An antibody against a Streptomyces carrier domain

How do you grip a surface that is greasy in one place and acidic right next door? That is the problem posed by our target, a carrier domain-containing protein from Streptomyces. One helical stretch presents Leu57, Val60 and Trp61, then His64, then the carboxylates of Glu67 and Glu68. The following loop sets Val73 close to another acid, Glu75. A binder has to cover the hydrocarbon without leaving those charges stranded.

Here is the target: MSAEVSAPSAPQASAPQPSAPAVITLGTVRELLSDRKIFPGVPDDLGDDSELVLDSLGLVWLLHVVEERYGLVVEPGDDDIANLTSLRRLTEFLSASAAGATDGGDRVDR

And here is the starting antibody Fv: VH: EVQLQQSGADLVKPGASVKLSCTASGFTFNYVYFHWVKQRPEQGLEWIGRILQVFDSIKYDPKFQGKATITTDTSSNTAYLQLSSLTSEDTAVYYCASRDLGFSRVMKYWGQGTSVTVSS VL: DIQMTQSPASLSASVGETVTITCRASGNIRNFLAWYQQKQGKSPQLLVYSASKLADGVPSRFSGSGSGTQYSLKINSLQPEDFGSYYCQHYYRAPWTFGGGTKLEIK

Predicted structure:
Amino acid sequence: MSAEVSAPSAPQASAPQPSAPAVITLGTVRELLSDRKIFPGVPDDLGDDSELVLDSLGLVWLLHVVEERYGLVVEPGDDDIANLTSLRRLTEFLSASAAGATDGGDRVDR
Amino acid sequence: EVQLQQSGADLVKPGASVKLSCTASGFTFNYVYFHWVKQRPEQGLEWIGRILQVFDSIKYDPKFQGKATITTDTSSNTAYLQLSSLTSEDTAVYYCASRDLGFSRVMKYWGQGTSVTVSS
Amino acid sequence: DIQMTQSPASLSASVGETVTITCRASGNIRNFLAWYQQKQGKSPQLLVYSASKLADGVPSRFSGSGSGTQYSLKINSLQPEDFGSYYCQHYYRAPWTFGGGTKLEIK
Repeated sequence: MSAEVSAPSAPQASAPQPSAPAVITLGTVRELLSDRKIFPGVPDDLGDDSELVLDSLGLVWLLHVVEERYGLVVEPGDDDIANLTSLRRLTEFLSASAAGATDGGDRVDR
Repeated sequence: EVQLQQSGADLVKPGASVKLSCTASGFTFNYVYFHWVKQRPEQGLEWIGRILQVFDSIKYDPKFQGKATITTDTSSNTAYLQLSSLTSEDTAVYYCASRDLGFSRVMKYWGQGTSVTVSS
Repeated sequence: DIQMTQSPASLSASVGETVTITCRASGNIRNFLAWYQQKQGKSPQLLVYSASKLADGVPSRFSGSGSGTQYSLKINSLQPEDFGSYYCQHYYRAPWTFGGGTKLEIK
């Protein structure tokens, strides 16, 4: 998948494309958690700030799906995992990780 | 205790194929990443590819596309590496490796290696 | 694809000395970097992951450092059991390429 050489300037990301930054929203995360085979303990009507409990297998699944669908590589530390306690916190974590990945850090070749 | 047990050494002829196996035990989950690594005699390590067995989600180093095929058997927690159209460049030790849930994505557990010798 | 350039290719040092092995990545790998030790005839063993975290059971004389594209493994006060080969590997985006390796010989 290739991107236009000129960077897209449009802020709207209603259609996910590999050449555009991934947009991780509460809606995105809610959809990721909707598979009841993988996330049987997550209710359909979980509030954005309500307690979310992911077991280790669920977290591994989520990170795998995020990599497969959005190309986003994420490895939470122990402190991150302790803070992944709601849809909002999980969304913020993934969104911050996606912003760091699209930034690519400094593009300094030596 | 997590263990990766690999199949025994193979001596094969050029042009043939070989299928290596790696069986995982001691995991409490059926969702294991299997990685394959090649090491030619007196040379370094080369990552071949990996599979997440439940989804058949496979990634290869482009150098091995067409040469290597990674498959799994979920019921036995076994991954396979098939090498086709063997040449002397395929003579190597082949390792499998995996991670667990309490550790990063890094390849933590390693099998003992399988020696493949391609001789004319 | 990200390539790893590891140096030196070989190194001789005496017991008690301190050595440093370096790896450079051709692109930012965001600290997704591991170091492995491989003793002759054995499988590789994980030493360091996430650039700087020691794997369980690894002596504290080993340390990893670096960020972005530049990474190092330092071995303080070399012991006879430290001889062997050392490899870096990134595990960011596939392919998860290895450095060329460093053969460490103890004099």

All the structures and binding changes we discuss are computed, not measured. Antibody residues carry HC or LC, for heavy or light chain, and are numbered sequentially along each chain; residues without a prefix belong to the target. Each step modifies, and is compared with, the best design so far, which we call the working design.

We begin with HC Tyr31Glu/HC Gln53Pro/LC Arg93Leu, which is expected to enhance affinity. In CDR-H1, HC Tyr31 lay against Leu57 and Trp61; the glutamate keeps Leu57 and hydrogen bonds to Ser56. In CDR-L3, LC Arg93 gives up a hydrogen bond to the Gly71 backbone, and the leucine meets Val73, a natural nonpolar pairing. HC position 53 makes no lasting contact either way. The pose shifts too, bringing HC Phe55 onto Val60 and HC Phe103 onto Leu59, so we cannot apportion the credit. This becomes the working design.

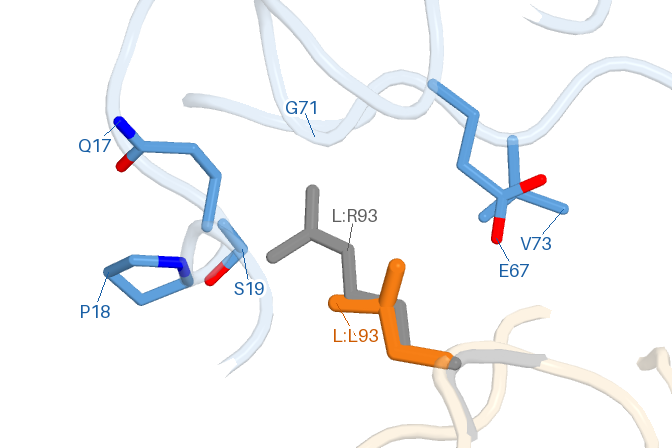
LC Arg93Leu near Gly71 and Val73, with the old binder laid onto the new pose; in the close-ups, old side chains are gray, new ones orange and target residues blue. Only one of the repeated predictions is pictured each time, with dashes for its possible hydrogen bonds; the discussion ignores those that don't recur across predictions.

Next comes HC Tyr33Lys/HC Ser57Thr/LC Phe32Asn, expected to be a far weaker binder. HC Tyr33 had hydrogen bonded to His64, HC Ser57 had grazed that histidine, and LC Phe32 had covered Val73 and Glu75. The variant cannot be placed reliably, so its contacts are unknown. Removing two aromatic rings at once may simply cost too much.

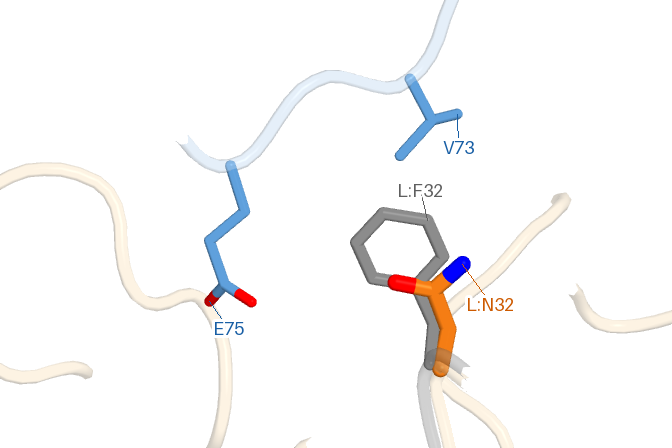
LC Phe32Asn beside Val73 and Glu75, with the variant laid onto the earlier pose.

In CDR-H2, HC Phe55Val/HC Asp56Asn/HC Ser57Ala leaves predicted affinity about the same. HC Phe55 spanned Leu57, Val60, Trp61 and His64, whereas valine reaches only Trp61. The other two positions contribute little contact before or after. HC Arg50 gains a salt bridge to Glu67, which may offset the smaller footprint. We keep the working design.

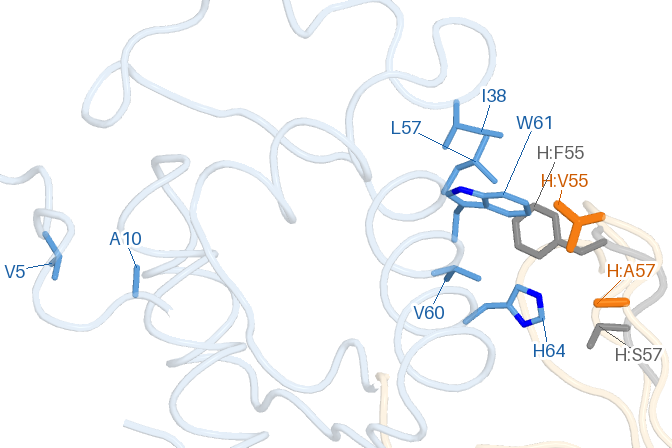
HC Phe55Val/HC Ser57Ala facing Leu57, Val60, Trp61 and His64.

With LC Ser50Asn/LC Leu93Ser, we expect reduced affinity. LC position 50 only brushes Glu75 in either form, but the small, polar LC Ser93 lets go of Val73. The pose moves, HC Val54 and HC Phe55 leave Leu57, and HC Lys59 loses its salt bridge to Glu68. Lost nonpolar coverage is a plausible cause.

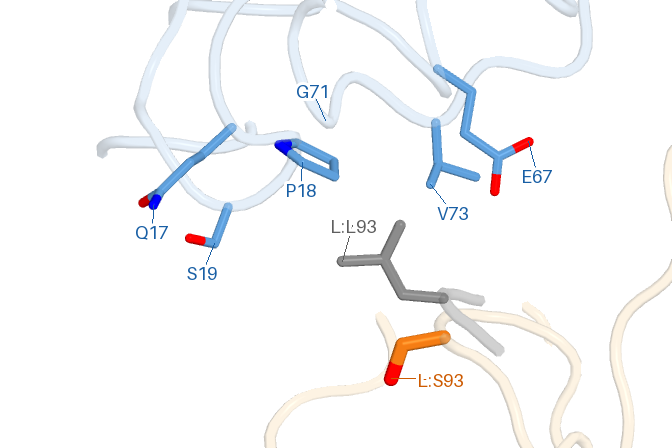
LC Leu93Ser near Gly71 and Val73.

Turning to CDR-H3, HC Arg105Leu/HC Val106Ile is predicted to destabilize the complex severely. HC Arg105 did three jobs: a salt bridge to Glu67, contact with Val73 and a backbone hydrogen bond to Glu75. HC Val106 merely skimmed Glu75. No trustworthy arrangement emerges for the variant, but leucine cannot pair with a carboxylate, making the lost arginine the likelier culprit.

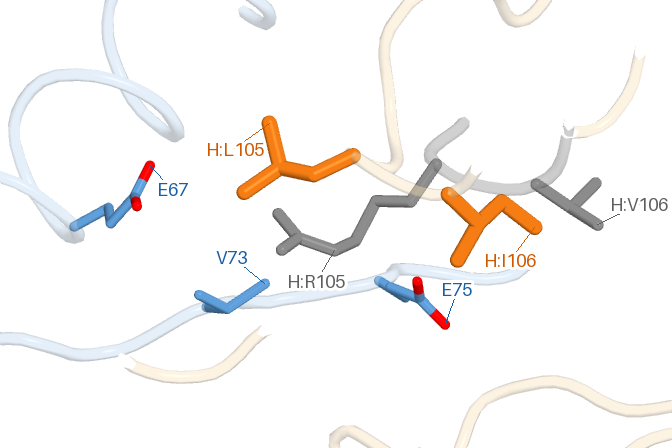
HC Arg105Leu/HC Val106Ile with Glu67, Val73 and Glu75.

The step HC Phe55Asp/HC Phe103Asp/LC Leu93Arg is expected to reduce affinity sharply. HC Asp55 trades a broad hydrophobic contact for a hydrogen bond to His64. HC Phe103 had rested on Leu59, Leu63 and Ile81; its replacement sits near Asp78, like charge against like. LC Arg93 returns from Val73 to the Gly71 backbone, and the pose shifts. Burying a carboxylate costs hydration, so both aspartates probably suit these nonpolar patches poorly.

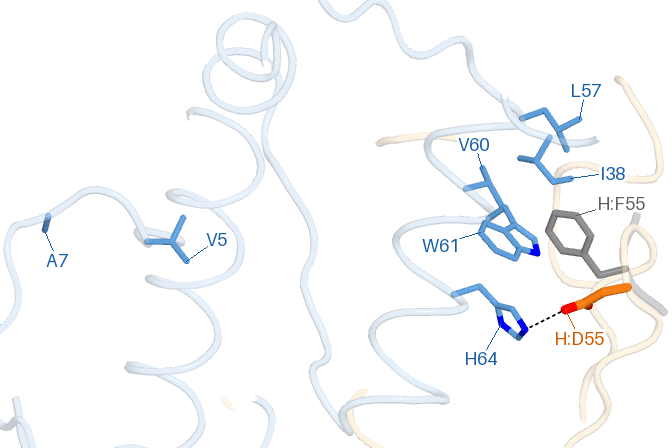
HC Phe55Asp amid Leu57, Val60, Trp61 and His64.

Now take HC Phe55His/LC Tyr91Leu, which is expected to be a much weaker binder. The more polar histidine ring holds Trp61 and His64 but releases Leu57 and Val60. LC position 91 loses a glancing contact with Glu75, and HC Arg105 comes off Val73. Since the valine variant tolerated a smaller footprint at HC position 55, size alone seems an insufficient explanation; polarity or the missing tyrosine may matter.

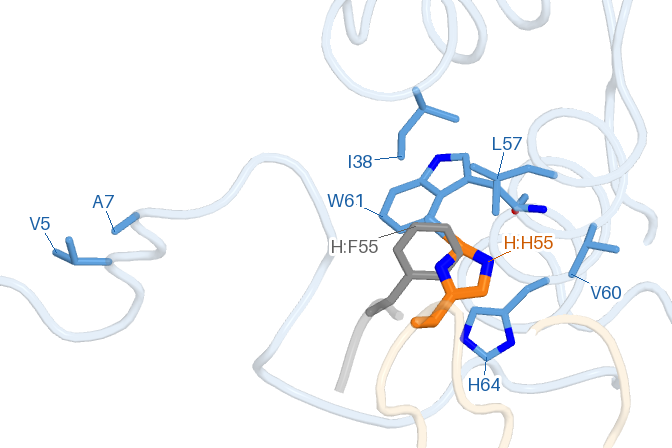
HC Phe55His with Leu57, Val60, Trp61 and His64.

The single substitution HC Met107Leu is predicted to stabilize the complex. Neither side chain has a lasting target contact, and the only interface change is that HC Phe55 loses Val60, so contacts do not explain the gain. Perhaps the less flexible leucine supports the base of CDR-H3. We carry it forward.

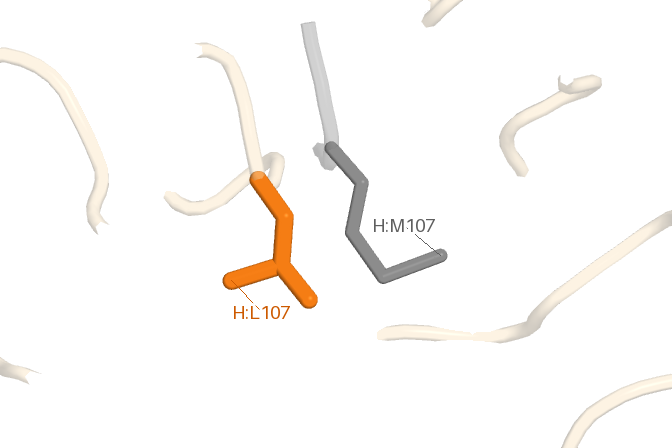
HC Met107Leu, with no target residue close enough to draw.

In the same loop, HC Leu101Thr/HC Phe103Val is expected to enhance affinity. HC position 101 has no steady partner before or after. HC Phe103, by now touching only Ile81, gives way to a valine nestled against Leu59 and Leu63. A compact hydrophobe may fit these leucines better, although the threonine could also contribute. HC Ser104 and LC Phe32 lose interactions with Glu75. Both substitutions join the working design.

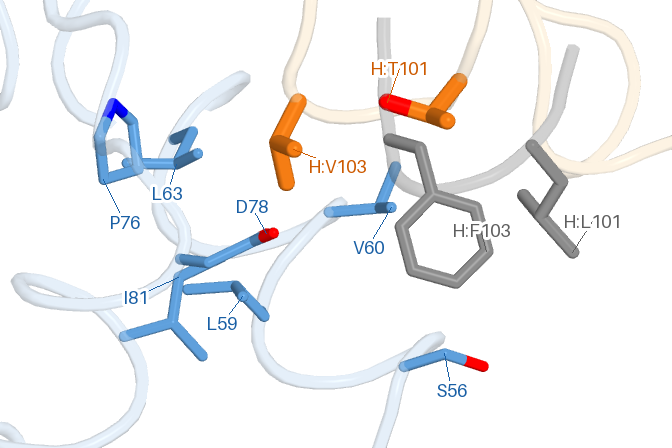
HC Leu101Thr/HC Phe103Val near Leu59, Leu63 and Ile81.

For LC Phe32Asp, in CDR-L1, we expect a large reduction in affinity. The ring had covered Val73. The aspartate forms a salt bridge with Arg107 in the target's tail, but also lies close to Glu75, while LC Leu93 loses contact with Gly71. Apparently the new ion pair cannot pay for charge repulsion and lost hydrophobic contact.

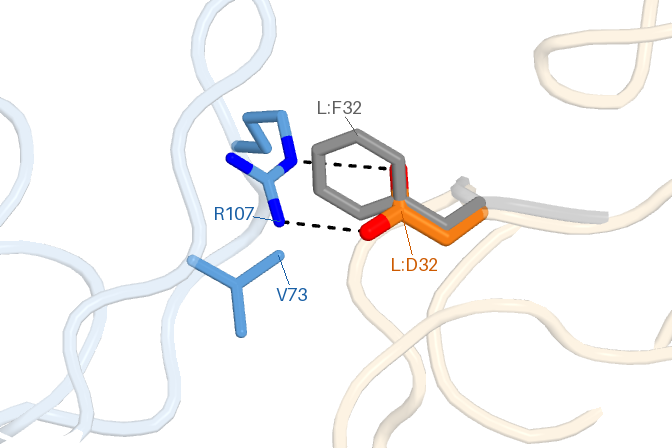
LC Phe32Asp with Val73 and Arg107, the old binder laid onto the new pose.

The combination HC Tyr33Val/LC Phe32Tyr/LC Ser50Gly is predicted to destabilize the complex greatly. LC Tyr32 retains Val73, hydrogen bonds to its backbone and reaches Glu75. However, HC Val33 cannot hydrogen bond to His64, and LC Gly50 loses a faint touch on Glu75. In the shifted pose, HC Glu31 leaves Leu57 and HC Leu52 leaves Val60. The loosened hold on the helix may outweigh the local gains.

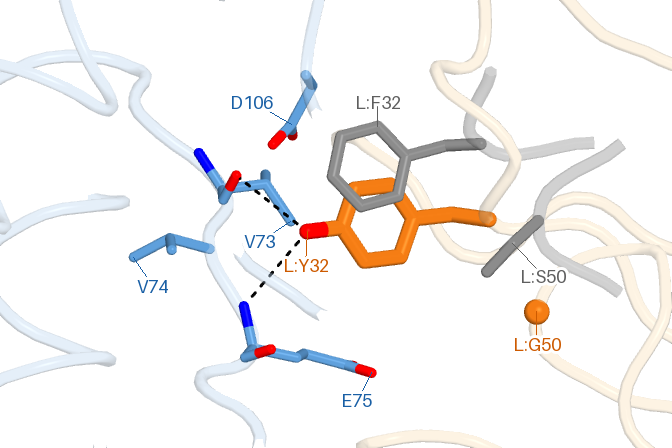
LC Phe32Tyr/LC Ser50Gly near Val73 and Glu75.

Our next step, HC Leu52Met/HC Phe55Tyr/LC Asn28Ser, is expected to give a weaker binder. HC Met52 keeps Val60 but drops His64. HC Tyr55 keeps Trp61 while exchanging Leu57 and Val60 for Ile38. LC position 28 goes from no steady contact to grazing Gly104, and HC Glu31 loses its hydrogen bond to Ser56. Again, thinner contact along the helix is a reasonable suspect.

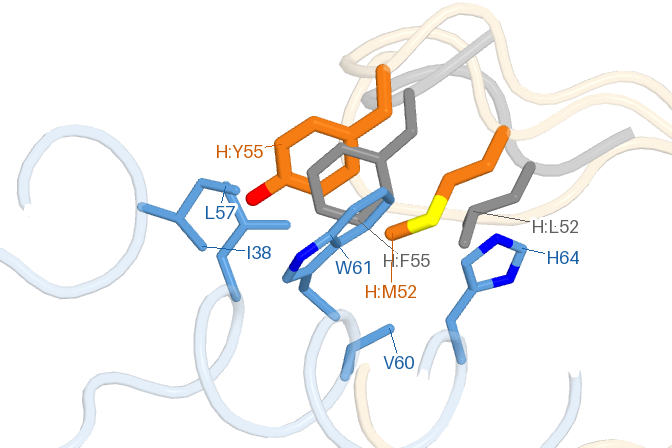
HC Leu52Met/HC Phe55Tyr with Ile38, Leu57, Val60, Trp61 and His64.

Then HC Tyr33Leu/LC Asn28Met is expected to reduce affinity. Leucine has no hydroxyl to offer His64 and finds no other partner, although HC Phe55 now touches that histidine. LC Met28 makes only fleeting contact with Gly104 and Gly105, where the asparagine made no lasting one. The missing hydrogen bond probably contributes.

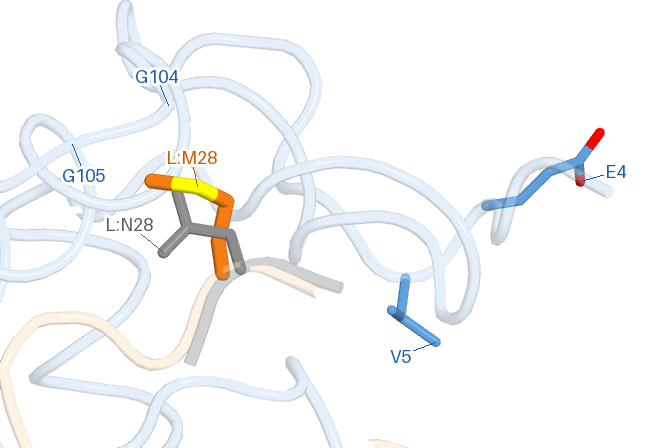
LC Asn28Met near Gly104 and Gly105.

With HC Tyr33Leu/HC Arg50Asn/HC Ser104Arg, predicted affinity is essentially unchanged. HC positions 33 and 57 lose their hydrogen bonds to His64, and HC position 50 loses its salt bridge to Glu68. But HC Arg104, replacing a serine that hardly reached Glu75, lies along that residue, hydrogen bonds to the Pro76 backbone and pairs with Asp78. As the pose shifts, HC Lys59 also pairs with Glu67. These gains plausibly balance the losses, and the working design stays.

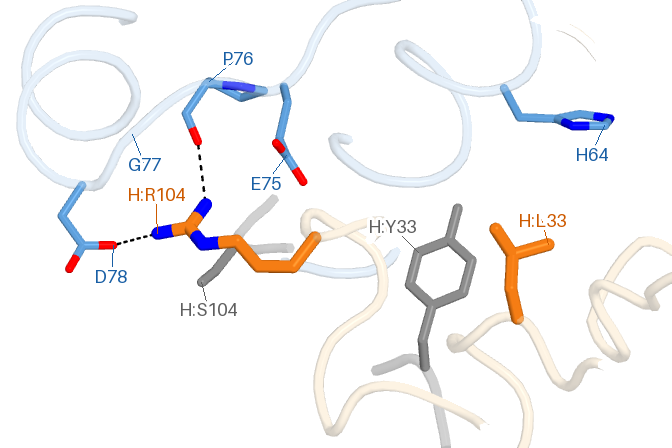
HC Tyr33Leu/HC Ser104Arg with His64, Glu75, Pro76 and Asp78.

Consider HC Gly102Asp/LC Tyr92Pro, expected to be a far weaker binder. HC Gly102 sat just within reach of Val60, and LC Tyr92 lay against Val73. The variant's position is too uncertain to read contacts from. A charge beside Val60 could be costly, as could a proline that removes a ring and constrains CDR-L3.

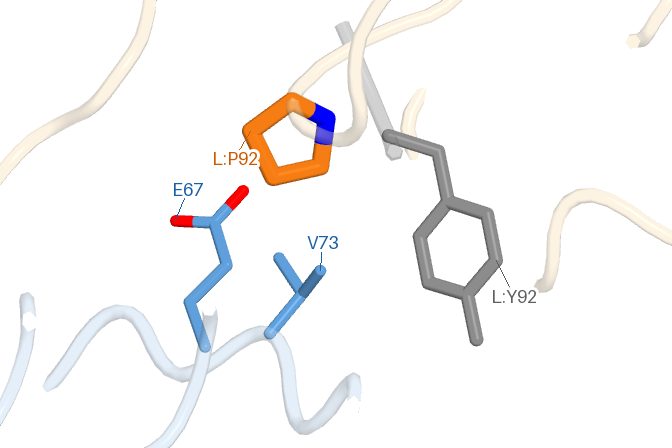
LC Tyr92Pro near Glu67 and Val73, with the variant laid onto the earlier pose.

The pair HC Gly102Phe/HC Arg105Pro is predicted to destabilize the complex heavily. HC Phe102 reaches Leu59, Val60 and Pro76, far more than glycine did. Yet HC Pro105 has neither a charge nor a backbone NH: the Glu67 salt bridge and Glu75 hydrogen bond disappear, leaving only slight contact with Val73 and Glu75. The pose shifts, HC Val103 leaves both its leucines, and HC Glu31 leaves Leu57. Crowding and the lost arginine may both be responsible.

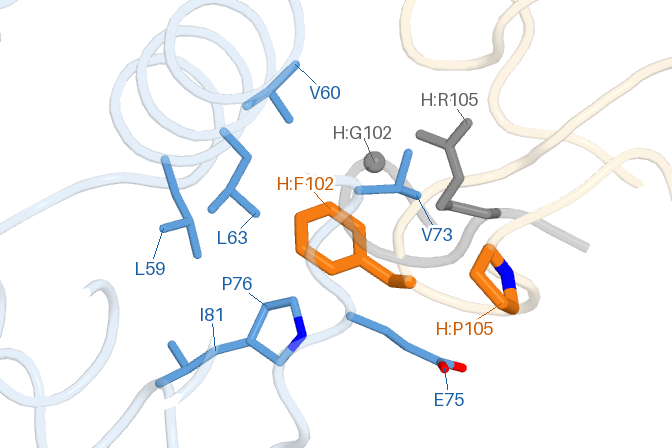
HC Gly102Phe/HC Arg105Pro with Leu59, Val60, Val73, Glu75 and Pro76.

The best design overall therefore carries HC Tyr31Glu/HC Gln53Pro/HC Leu101Thr/HC Phe103Val/HC Met107Leu/LC Arg93Leu. Its interface is modelled with confidence, and it is expected to be a far stronger binder than our starting antibody.

Its sequence is: VH: EVQLQQSGADLVKPGASVKLSCTASGFTFNEVYFHWVKQRPEQGLEWIGRILPVFDSIKYDPKFQGKATITTDTSSNTAYLQLSSLTSEDTAVYYCASRDTGVSRVLKYWGQGTSVTVSS VL: DIQMTQSPASLSASVGETVTITCRASGNIRNFLAWYQQKQGKSPQLLVYSASKLADGVPSRFSGSGSGTQYSLKINSLQPEDFGSYYCQHYYLAPWTFGGGTKLEIK

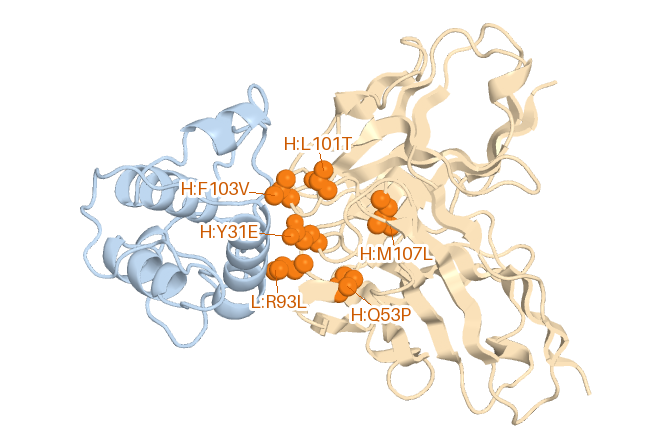
The final complex, with the target pale blue, the binder pale orange and side chains that differ from the start as orange spheres.

So what does this target want? The predictions favor nonpolar side chains over its hydrophobic patches: HC Leu52, HC Val54 and HC Phe55 across Leu57, Val60 and Trp61; a compact HC Val103 against Leu59 and Leu63; and LC Phe32, LC Tyr92 and LC Leu93 around Val73. They favor positive partners for the acids, notably HC Arg105 at Glu67, with HC Arg50 and HC Lys59 at Glu68. Hydrogen bonds from HC Glu31 to Ser56, and from HC Tyr33 and HC Ser57 to His64, complete the surface, although some polar contacts appear exchangeable. Behind it, leucine is preferred to methionine at HC position 107.

The predictions disfavor carboxylates near Glu75 or Asp78, polar replacements at HC position 55 or LC position 93, and replacing HC Gly102 or HC Arg105. Most of those lessons come from combined substitutions, so hold them more loosely than the isolated warning against aspartate at LC position 32.